# Side-chain swaps in a minibinder against transthyretin

The target is transthyretin.

Target sequence: MVKILDAVKGTPAAAVALKLSKKGINGEWTHVANGVTDVTGEVDNLITEQQFPAGVYRVDFDTKAYWEAQGSTPFHEMADVVFEAHGGGHRHYTLALLLSPYSYTTTAVVSTHQ

Starting binder sequence: GEERVLEAPLPEALRFLERLIRELARRFDADLTLEIEYLRELFRGRSGRAVFRLYRDGDYAIITIEFRDGDTVIIVTRHLRRRQ

Here is the predicted structure of the unmutated complex.
Amino acid sequence: MVKILDAVKGTPAAAVALKLSKKGINGEWTHVANGVTDVTGEVDNLITEQQFPAGVYRVDFDTKAYWEAQGSTPFHEMADVVFEAHGGGHRHYTLALLLSPYSYTTTAVVSTHQ
Amino acid sequence: GEERVLEAPLPEALRFLERLIRELARRFDADLTLEIEYLRELFRGRSGRAVFRLYRDGDYAIITIEFRDGDTVIIVTRHLRRRQ
């Protein structure tokens, strides 16, 4: 699950493009999925409760485009989260992004339920 | 740049983080309110140990708190740049 909030307005951050990649055997990033946040700041087509294969993943958020559409000049070209998924579990992965023009906060929550 | 690492029980790590954020707010002319409220709500009712990491290089800082509690892992990372 992905959720993005605009820390300046205190509202969901809509229309933020993101890309999910997985690190391949040779160390290069391989594309897995794309998404764009909706009016609630969430991505409709991102799989959040399915088991990921084990490996290292990266999510890239096009935060610069978001801020420029707001009329602001951000410091960061993008925001990213890199995390390792461990196989063989019923794990839930939640990524949250809190955006400001000169700051961003990423939160990753990994939990299990049986 | 400068890097510091602290491993401590969650209440101690959060107190250290809050103090550091207040200091960074003064130096970076940044508003702490939303971040403090966010952290308090995120960790509400949780106990356990946390690892705090600070990297700082001039006007740029990266702050990470990693918390583990049995079946749950929470990692919070903040990237902060001084406003001009």
């Amino acid at each position: 699950m992905v959720k993005i909030l605009d820390a300046v307005k205190g509202t969901p951050a809509a229309a933020v493009a993101l890309k999910l990649s997985k690190k391949g055997i040779n160390g290069e990033w391989t594309h897995v999925a794309n998404g764009v946040t909706d009016v609630t700041g969430e991505v409709d087509n991102l799989i959040t409760e399915q088991q990921f294969p084990a490996g290292v993943y990266r999510v890239d958020f096009d935060t610069k485009a978001y801020w420029e559409a707001q009329g602001s000049t951000p410091f960061h070209e993008m925001a990213d989260v890199v995390f390792e998924a461990h196989g063989g579990g019923h794990r839930h992965y939640t990524l949250a992004l809190l955006l400001s023009p000169y700051s961003y906060t990423t939160t990753a929550v990994v939990s299990t339920h049986q | 740049g400068e890097e510091r690492v602290l491993e401590a029980p969650l209440p101690e790590a959060l107190r250290f983080l809050e103090r550091l954020i207040r200091e960074l707010a003064r130096r970076f002319d940044a508003d702490l309110t939303l971040e403090i409220e966010y952290l308090r709500e995120l960790f509400r009712g949780r106990s356990g140990r946390a690892v705090f990491r600070l990297y700082r290089d001039g006007d740029y800082a990266i702050i990470t708190i990693e918390f583990r509690d049995g079946d749950t892992v929470i990692i919070v990372t903040r990237h902060l740049r001084r406003r001009q």

All structures and binding changes described here are computational predictions, not experimental observations.

## D71P

In the starting design, which is the first reference, binder loop residue D71 forms a backbone hydrogen bond with target T112. The variant with proline here ranks far lower and is set aside. It has no reliable modelled position on the target. Proline lacks an amide hydrogen and restricts the backbone, so it may disrupt the pairing with target T112.

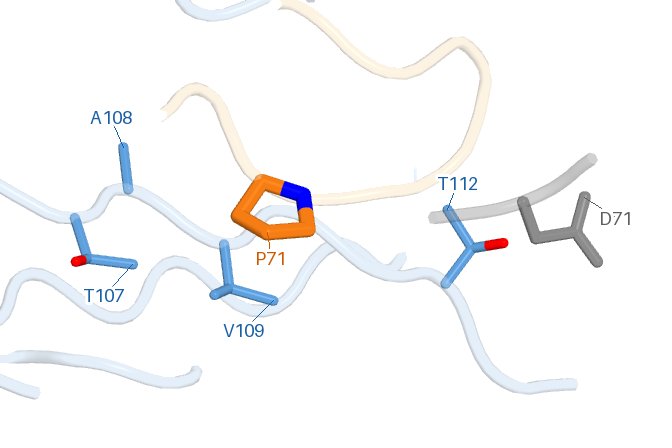
D71P overlaid on the reference pose, with the old side chain in gray, the new one in orange and target T107, A108, V109 and T112 in blue. Here and below, any dashes link polar atoms that lie close in one sampled model; the text follows the consensus of the predictions, so the two can differ.

## A30L

Binder A30 lies in a loop and makes no consistent contact with the target. With leucine in its place, predicted affinity increases, and the variant becomes the reference.

L30 rests against target Y102, probably because the longer nonpolar side chain covers ring surface that alanine cannot reach. Elsewhere, binder R78 settles against target T105 and loses its hydrogen bond to target S103. Binder Y60 leaves target F75, and binder H79 loses a hydrogen bond to target Y104.

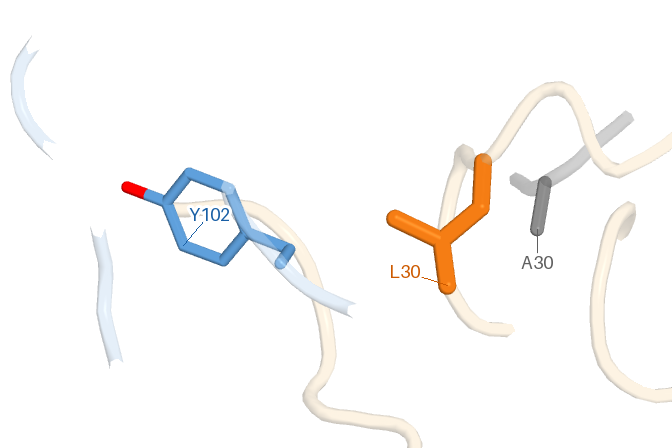
A30L beside target Y102.

## L32Y, D71L and R82M

These swaps all fall in binder loops, where L32 grazes target S103, D71 pairs with the backbone of target T112, and R82 is in marginal contact with target Y102. The combination is strongly disfavored by the calculation and is dropped. No dependable complex emerges, so contacts cannot explain the loss, and no single swap can be blamed.

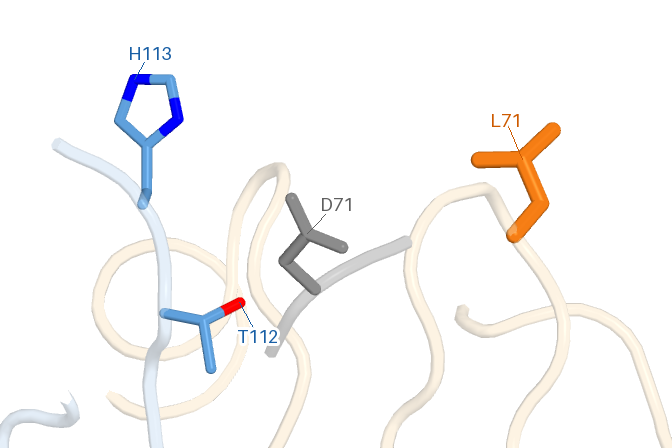
D71L overlaid on the reference pose, near target T112 and H113.

## R82F

Binder R82, which only brushes target Y102, changes to phenylalanine. This variant is expected to be a much weaker binder, and the reference stands.

F82 finds no lasting contact. Binder R81 no longer lies against target Y102, binder H79 loses its backbone hydrogen bond to target S103, and binder R78 trades close contact with target T105 for a hydrogen bond to target S103. A hydrophobic ring without a partner may unsettle the neighboring binder strand.

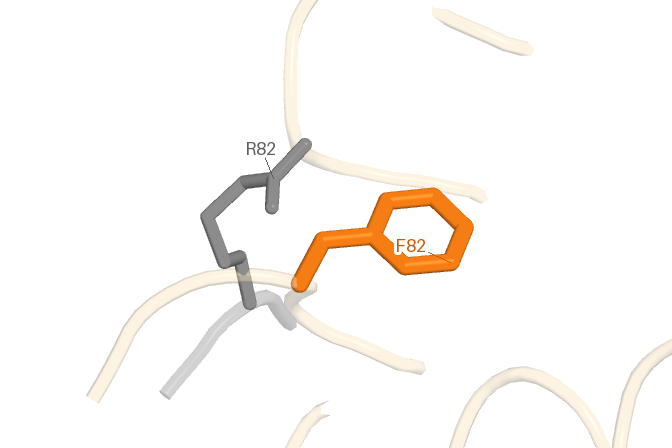
R82F, with no target residue close enough to be drawn.

## L32F, L34F and R81G

In the reference, binder L32 lightly touches target S103, and L34, in the binder's second helix, contacts target A7. R81, in the binder's fourth strand, lies against target F75 and Y102 and pairs with the latter's backbone. Predicted binding is essentially unchanged by the swaps, and they are not kept.

Binder F32 meets target S103 more fully, and F34 reaches target L5, A7, G10 and L98. Binder G81 retains only the backbone bond, while binder Y38 loses close contact with target T107. Gains and losses may offset each other, or each may be small.

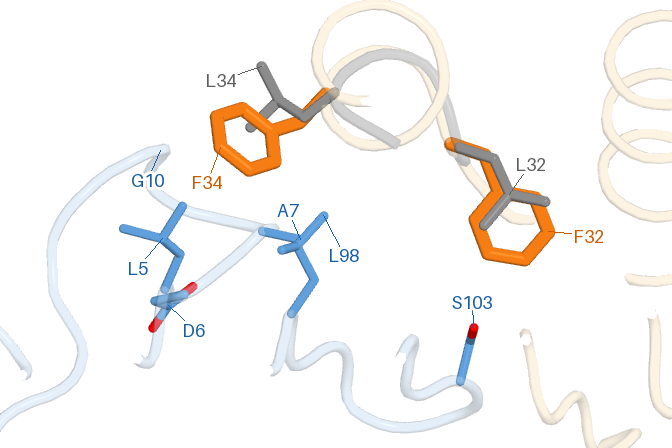
L34F and L32F with target L5, D6, A7, G10, L98 and S103.

## L34F

Here binder L34, the neighbor of target A7, is the only residue changed. The variant ranks about level with the reference, which stays in place.

The ring again reaches target L5, A7, G10 and L98, and binder Y38 again loses close contact with target T107, possibly cancelling the benefit. The comparison also suggests that L32F and R81G together have little net effect in the preceding variant.

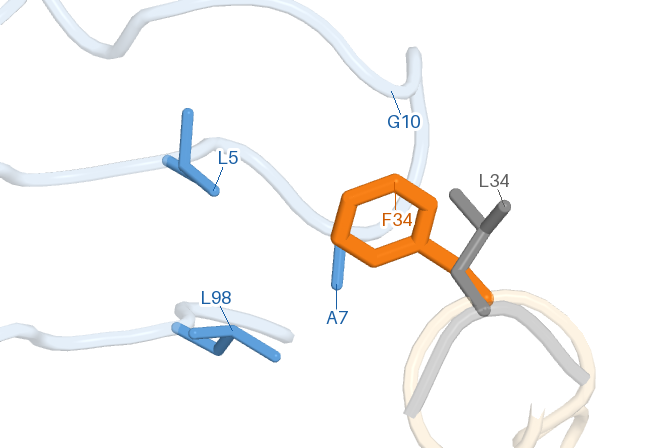
L34F among target L5, A7, G10 and L98.

## L30F

Phenylalanine replaces binder L30, which sits against target Y102. Predicted affinity decreases sharply, so leucine is retained.

F30 still contacts target Y102, but binder H79 loses its backbone hydrogen bond to target S103, and binder R78 exchanges close contact with target T105 for a hydrogen bond to target S103. With leucine ranking above both alanine and phenylalanine, the site seems to need enough length to reach the tyrosine, without a rigid ring that shifts the nearby interface.

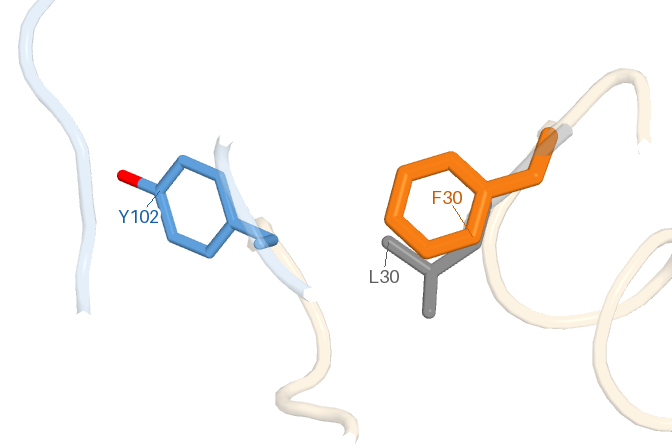
L30F next to target Y102.

## L34R, V73T and R81N

Binder L34 contacts target A7, and V73, in the binder's fourth strand, pairs with the backbone of target V110. Binder R81 touches target F75 and Y102 and shares a backbone bond with the latter. The calculation favors the combined variant, which becomes the new reference.

R34 hydrogen-bonds to the backbone of target A7 and V8 and lies along target A7 and G10. Binder T73 and N81 preserve the backbone pairing, and N81 still leans on target F75, while binder Y38 loses close contact with target T107. Arginine is well suited to donating hydrogen bonds to exposed loop carbonyls, a plausible source of the gain, but none of these swaps is tested alone.

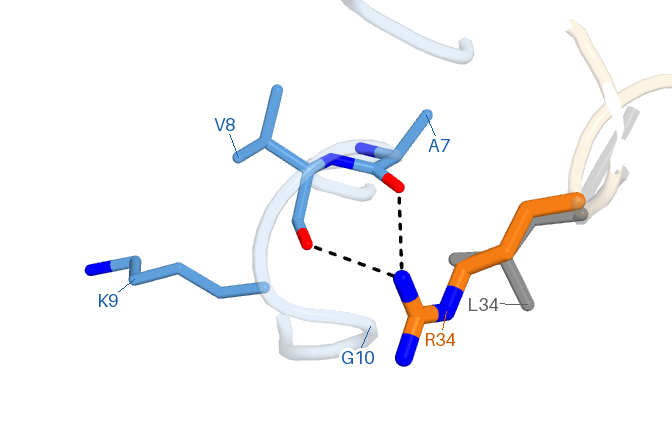
L34R with target A7, V8, K9 and G10.

## V76H

Binder V76, midway along the fourth strand, sits against target T107. Histidine reduces predicted binding and is not carried forward.

H76 contacts target T105 and hydrogen-bonds to target T107, while binder Y38 loses its own hydrogen bond to that threonine. Binder E35 and Y38 gain contacts with target A7 and L5, respectively. The larger polar ring may compete with binder Y38 and nudge the helix, and it also replaces a residue that suits strands well.

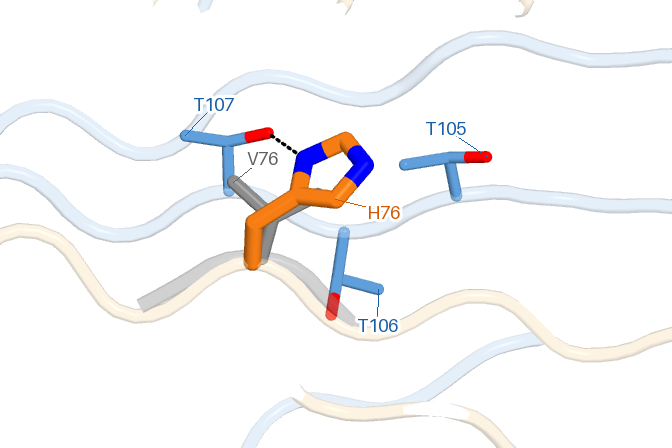
V76H opposite target T105, T106 and T107.

## D71A, L80H and R82K

Binder D71 pairs with the backbone of target T112. Binder L80, in the fourth strand, skims target Y102 and S103, and binder R82 skims the same tyrosine. With all three changed, the variant ranks far below the reference and is discarded. Its placement on the target is too uncertain to interpret, and the effects of the swaps cannot be separated.

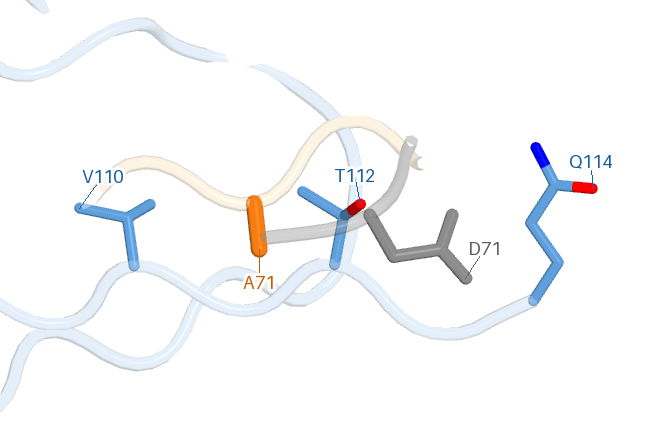
D71A with target V110, T112 and Q114.

## D71R

This swap reverses the charge of binder D71, whose backbone bonds to target T112. Predicted affinity stays about the same, and the reference keeps aspartate.

R71 makes the same backbone bond. Set beside D71P, this suggests that backbone geometry matters more here than charge. It also cautions against blaming the loss of aspartate for the results of the combinations containing D71L or D71A.

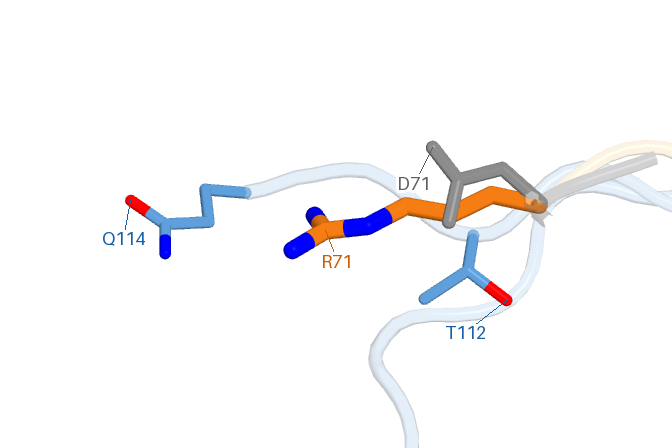
D71R near target T112 and Q114.

## T72I

Binder T72, at the start of the fourth strand, has only glancing contact with target V109, V110 and S111. Predicted binding is greatly reduced with isoleucine, so threonine stays. The calculation yields no trustworthy bound arrangement, leaving the cause open. Both side chains are beta-branched, so the lost hydroxyl or added bulk may disturb the passage from loop to strand.

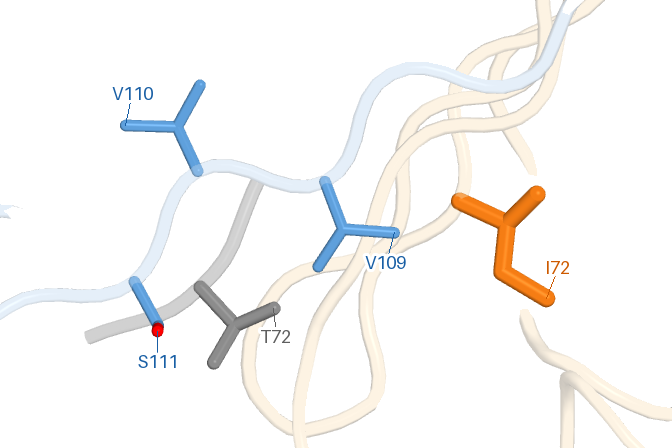
T72I overlaid on the reference pose, beside target V109, V110 and S111.

## T72V, I75Y and R83M

Binder T72 grazes target V109 to S111, binder I75 pairs with the backbone of target A108, and binder loop residue R83 lies against target Y102. The calculation strongly disfavors this variant, and it is not kept.

No binding geometry is predicted with confidence. As in T72I, the hydroxyl at binder position 72 is gone, but the bulky tyrosine or the change at position 83 could equally be responsible.

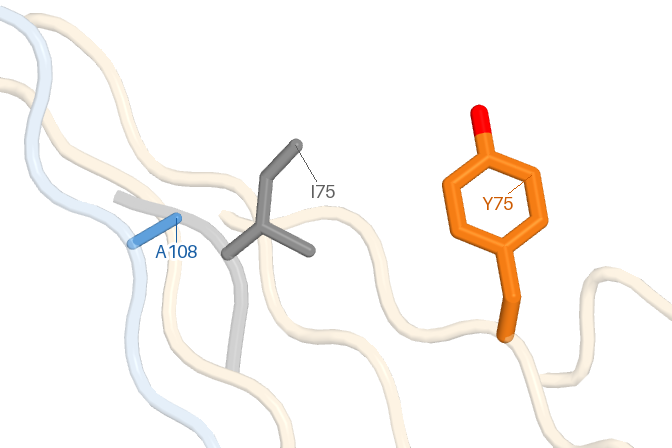
I75Y overlaid on the reference pose, with target A108.

## R78M

Binder R78, in the fourth strand, both touches and hydrogen-bonds to target T105. The methionine variant is expected to be a stronger binder and takes over as the reference.

M78 keeps the contact with target T105 without the hydrogen bond. A flexible nonpolar chain can cover the threonine's methyl group while avoiding the cost of partly burying a charge, which probably outweighs the lost bond.

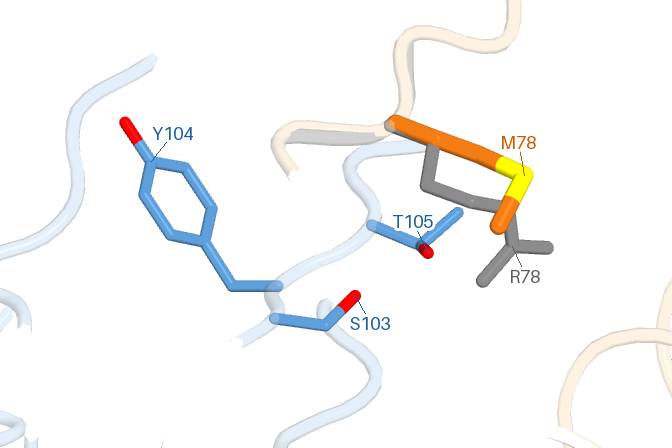
R78M opposite target S103, Y104 and T105.

## R34V, L42I and R82L

Binder R34 hydrogen-bonds to the backbone of target A7 and V8, and L42, in the same helix, rests on target T107. Binder R82 scarcely meets target Y102. Together the swaps rank lower, leaving the reference as it is.

V34 touches target A7 and L98 but cannot make arginine's hydrogen bonds. Binder I42 still meets target T107, and L82 has no stable partner. Among other shifts, binder L30 leaves target Y102, binder H79 loses its backbone bond to target S103, and binder E35 moves its hydrogen bond from target S100 to S103. The missing arginine bonds may contribute, but this variant does not isolate them.

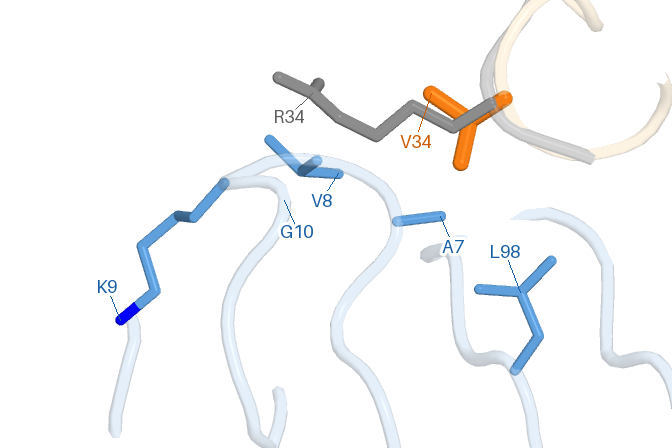
R34V with target A7, V8, K9, G10 and L98.

## R82L

Binder R82, at the fringe of target Y102, now changes to leucine alone. Predicted affinity decreases, and arginine is retained.

L82 has no persistent contact. Binder L30 and R83 both leave target Y102, and binder H79 loses its backbone bond to target S103. New contacts from binder Y60 to target F75 and H76, and from binder N81 to target Y102, apparently do not compensate. As with R82F, a hydrophobic residue here seems to act indirectly by rearranging its neighbors. This swap could suffice to explain the preceding result.

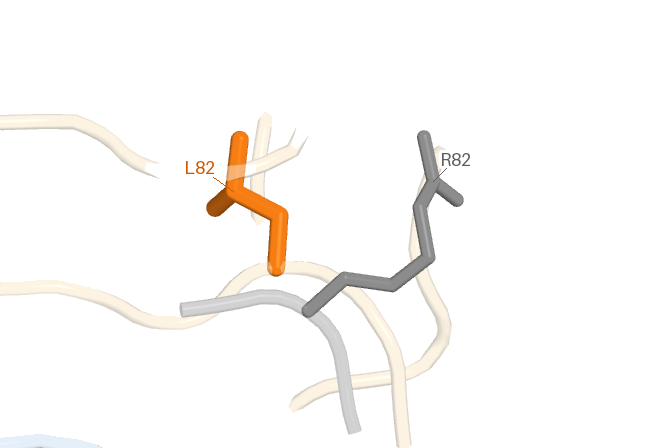
R82L, with no target residue near enough to be shown.

## A30L, L34R, V73T, R78M and R81N together

The best design overall is the reference established by R78M. It carries these five swaps and ranks far higher than the start, with a confidently predicted interface.

Final binder sequence: GEERVLEAPLPEALRFLERLIRELARRFDLDLTREIEYLRELFRGRSGRAVFRLYRDGDYAIITIEFRDGDTTIIVTMHLNRRQ

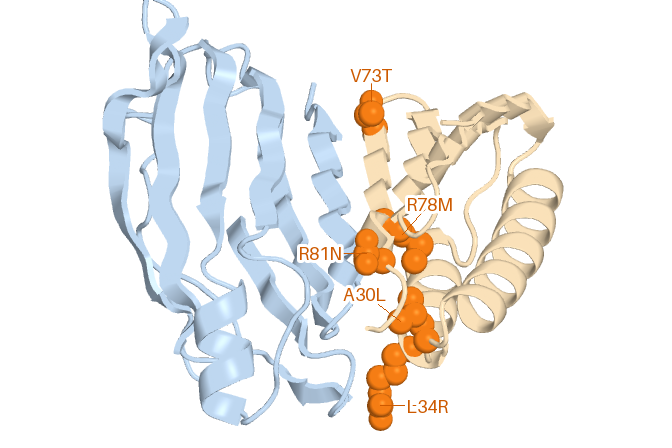
The whole final complex, with the target in pale blue, the binder in pale orange and the side chains that differ from the start as orange spheres.

The predictions favor a binder that pairs a strand with the edge of a transthyretin sheet. Binder positions 71, 73, 75, 77, 79 and 81 form backbone hydrogen bonds with target T112, V110, A108, T106, Y104 and Y102, respectively. Some of these side chains can vary, as at positions 71, 73 and 81, while the pairing persists. Between them, nonpolar binder residues I74, V76 and M78 cover target V109, T107 and T105, with valine favored over histidine at 76 and methionine over arginine at 78.

Around the strand, the calculation favors a medium-sized aliphatic residue, leucine, at binder position 30, which joins binder R83 and Q84 around target Y102. The binder helix contributes E35, Y38 and L42 across target L98, S100 and T107. Arginine at binder position 34 bonds to the backbone of target A7 and V8 and is favored in combination with V73T and R81N, whereas an aromatic ring there brings no net gain.

The predictions argue against proline at binder position 71, phenylalanine at 30, isoleucine in place of threonine at 72, and leucine or phenylalanine in place of arginine at 82. Positions 72 and 82 hardly contact the target, yet the calculation favors keeping their original polar side chains.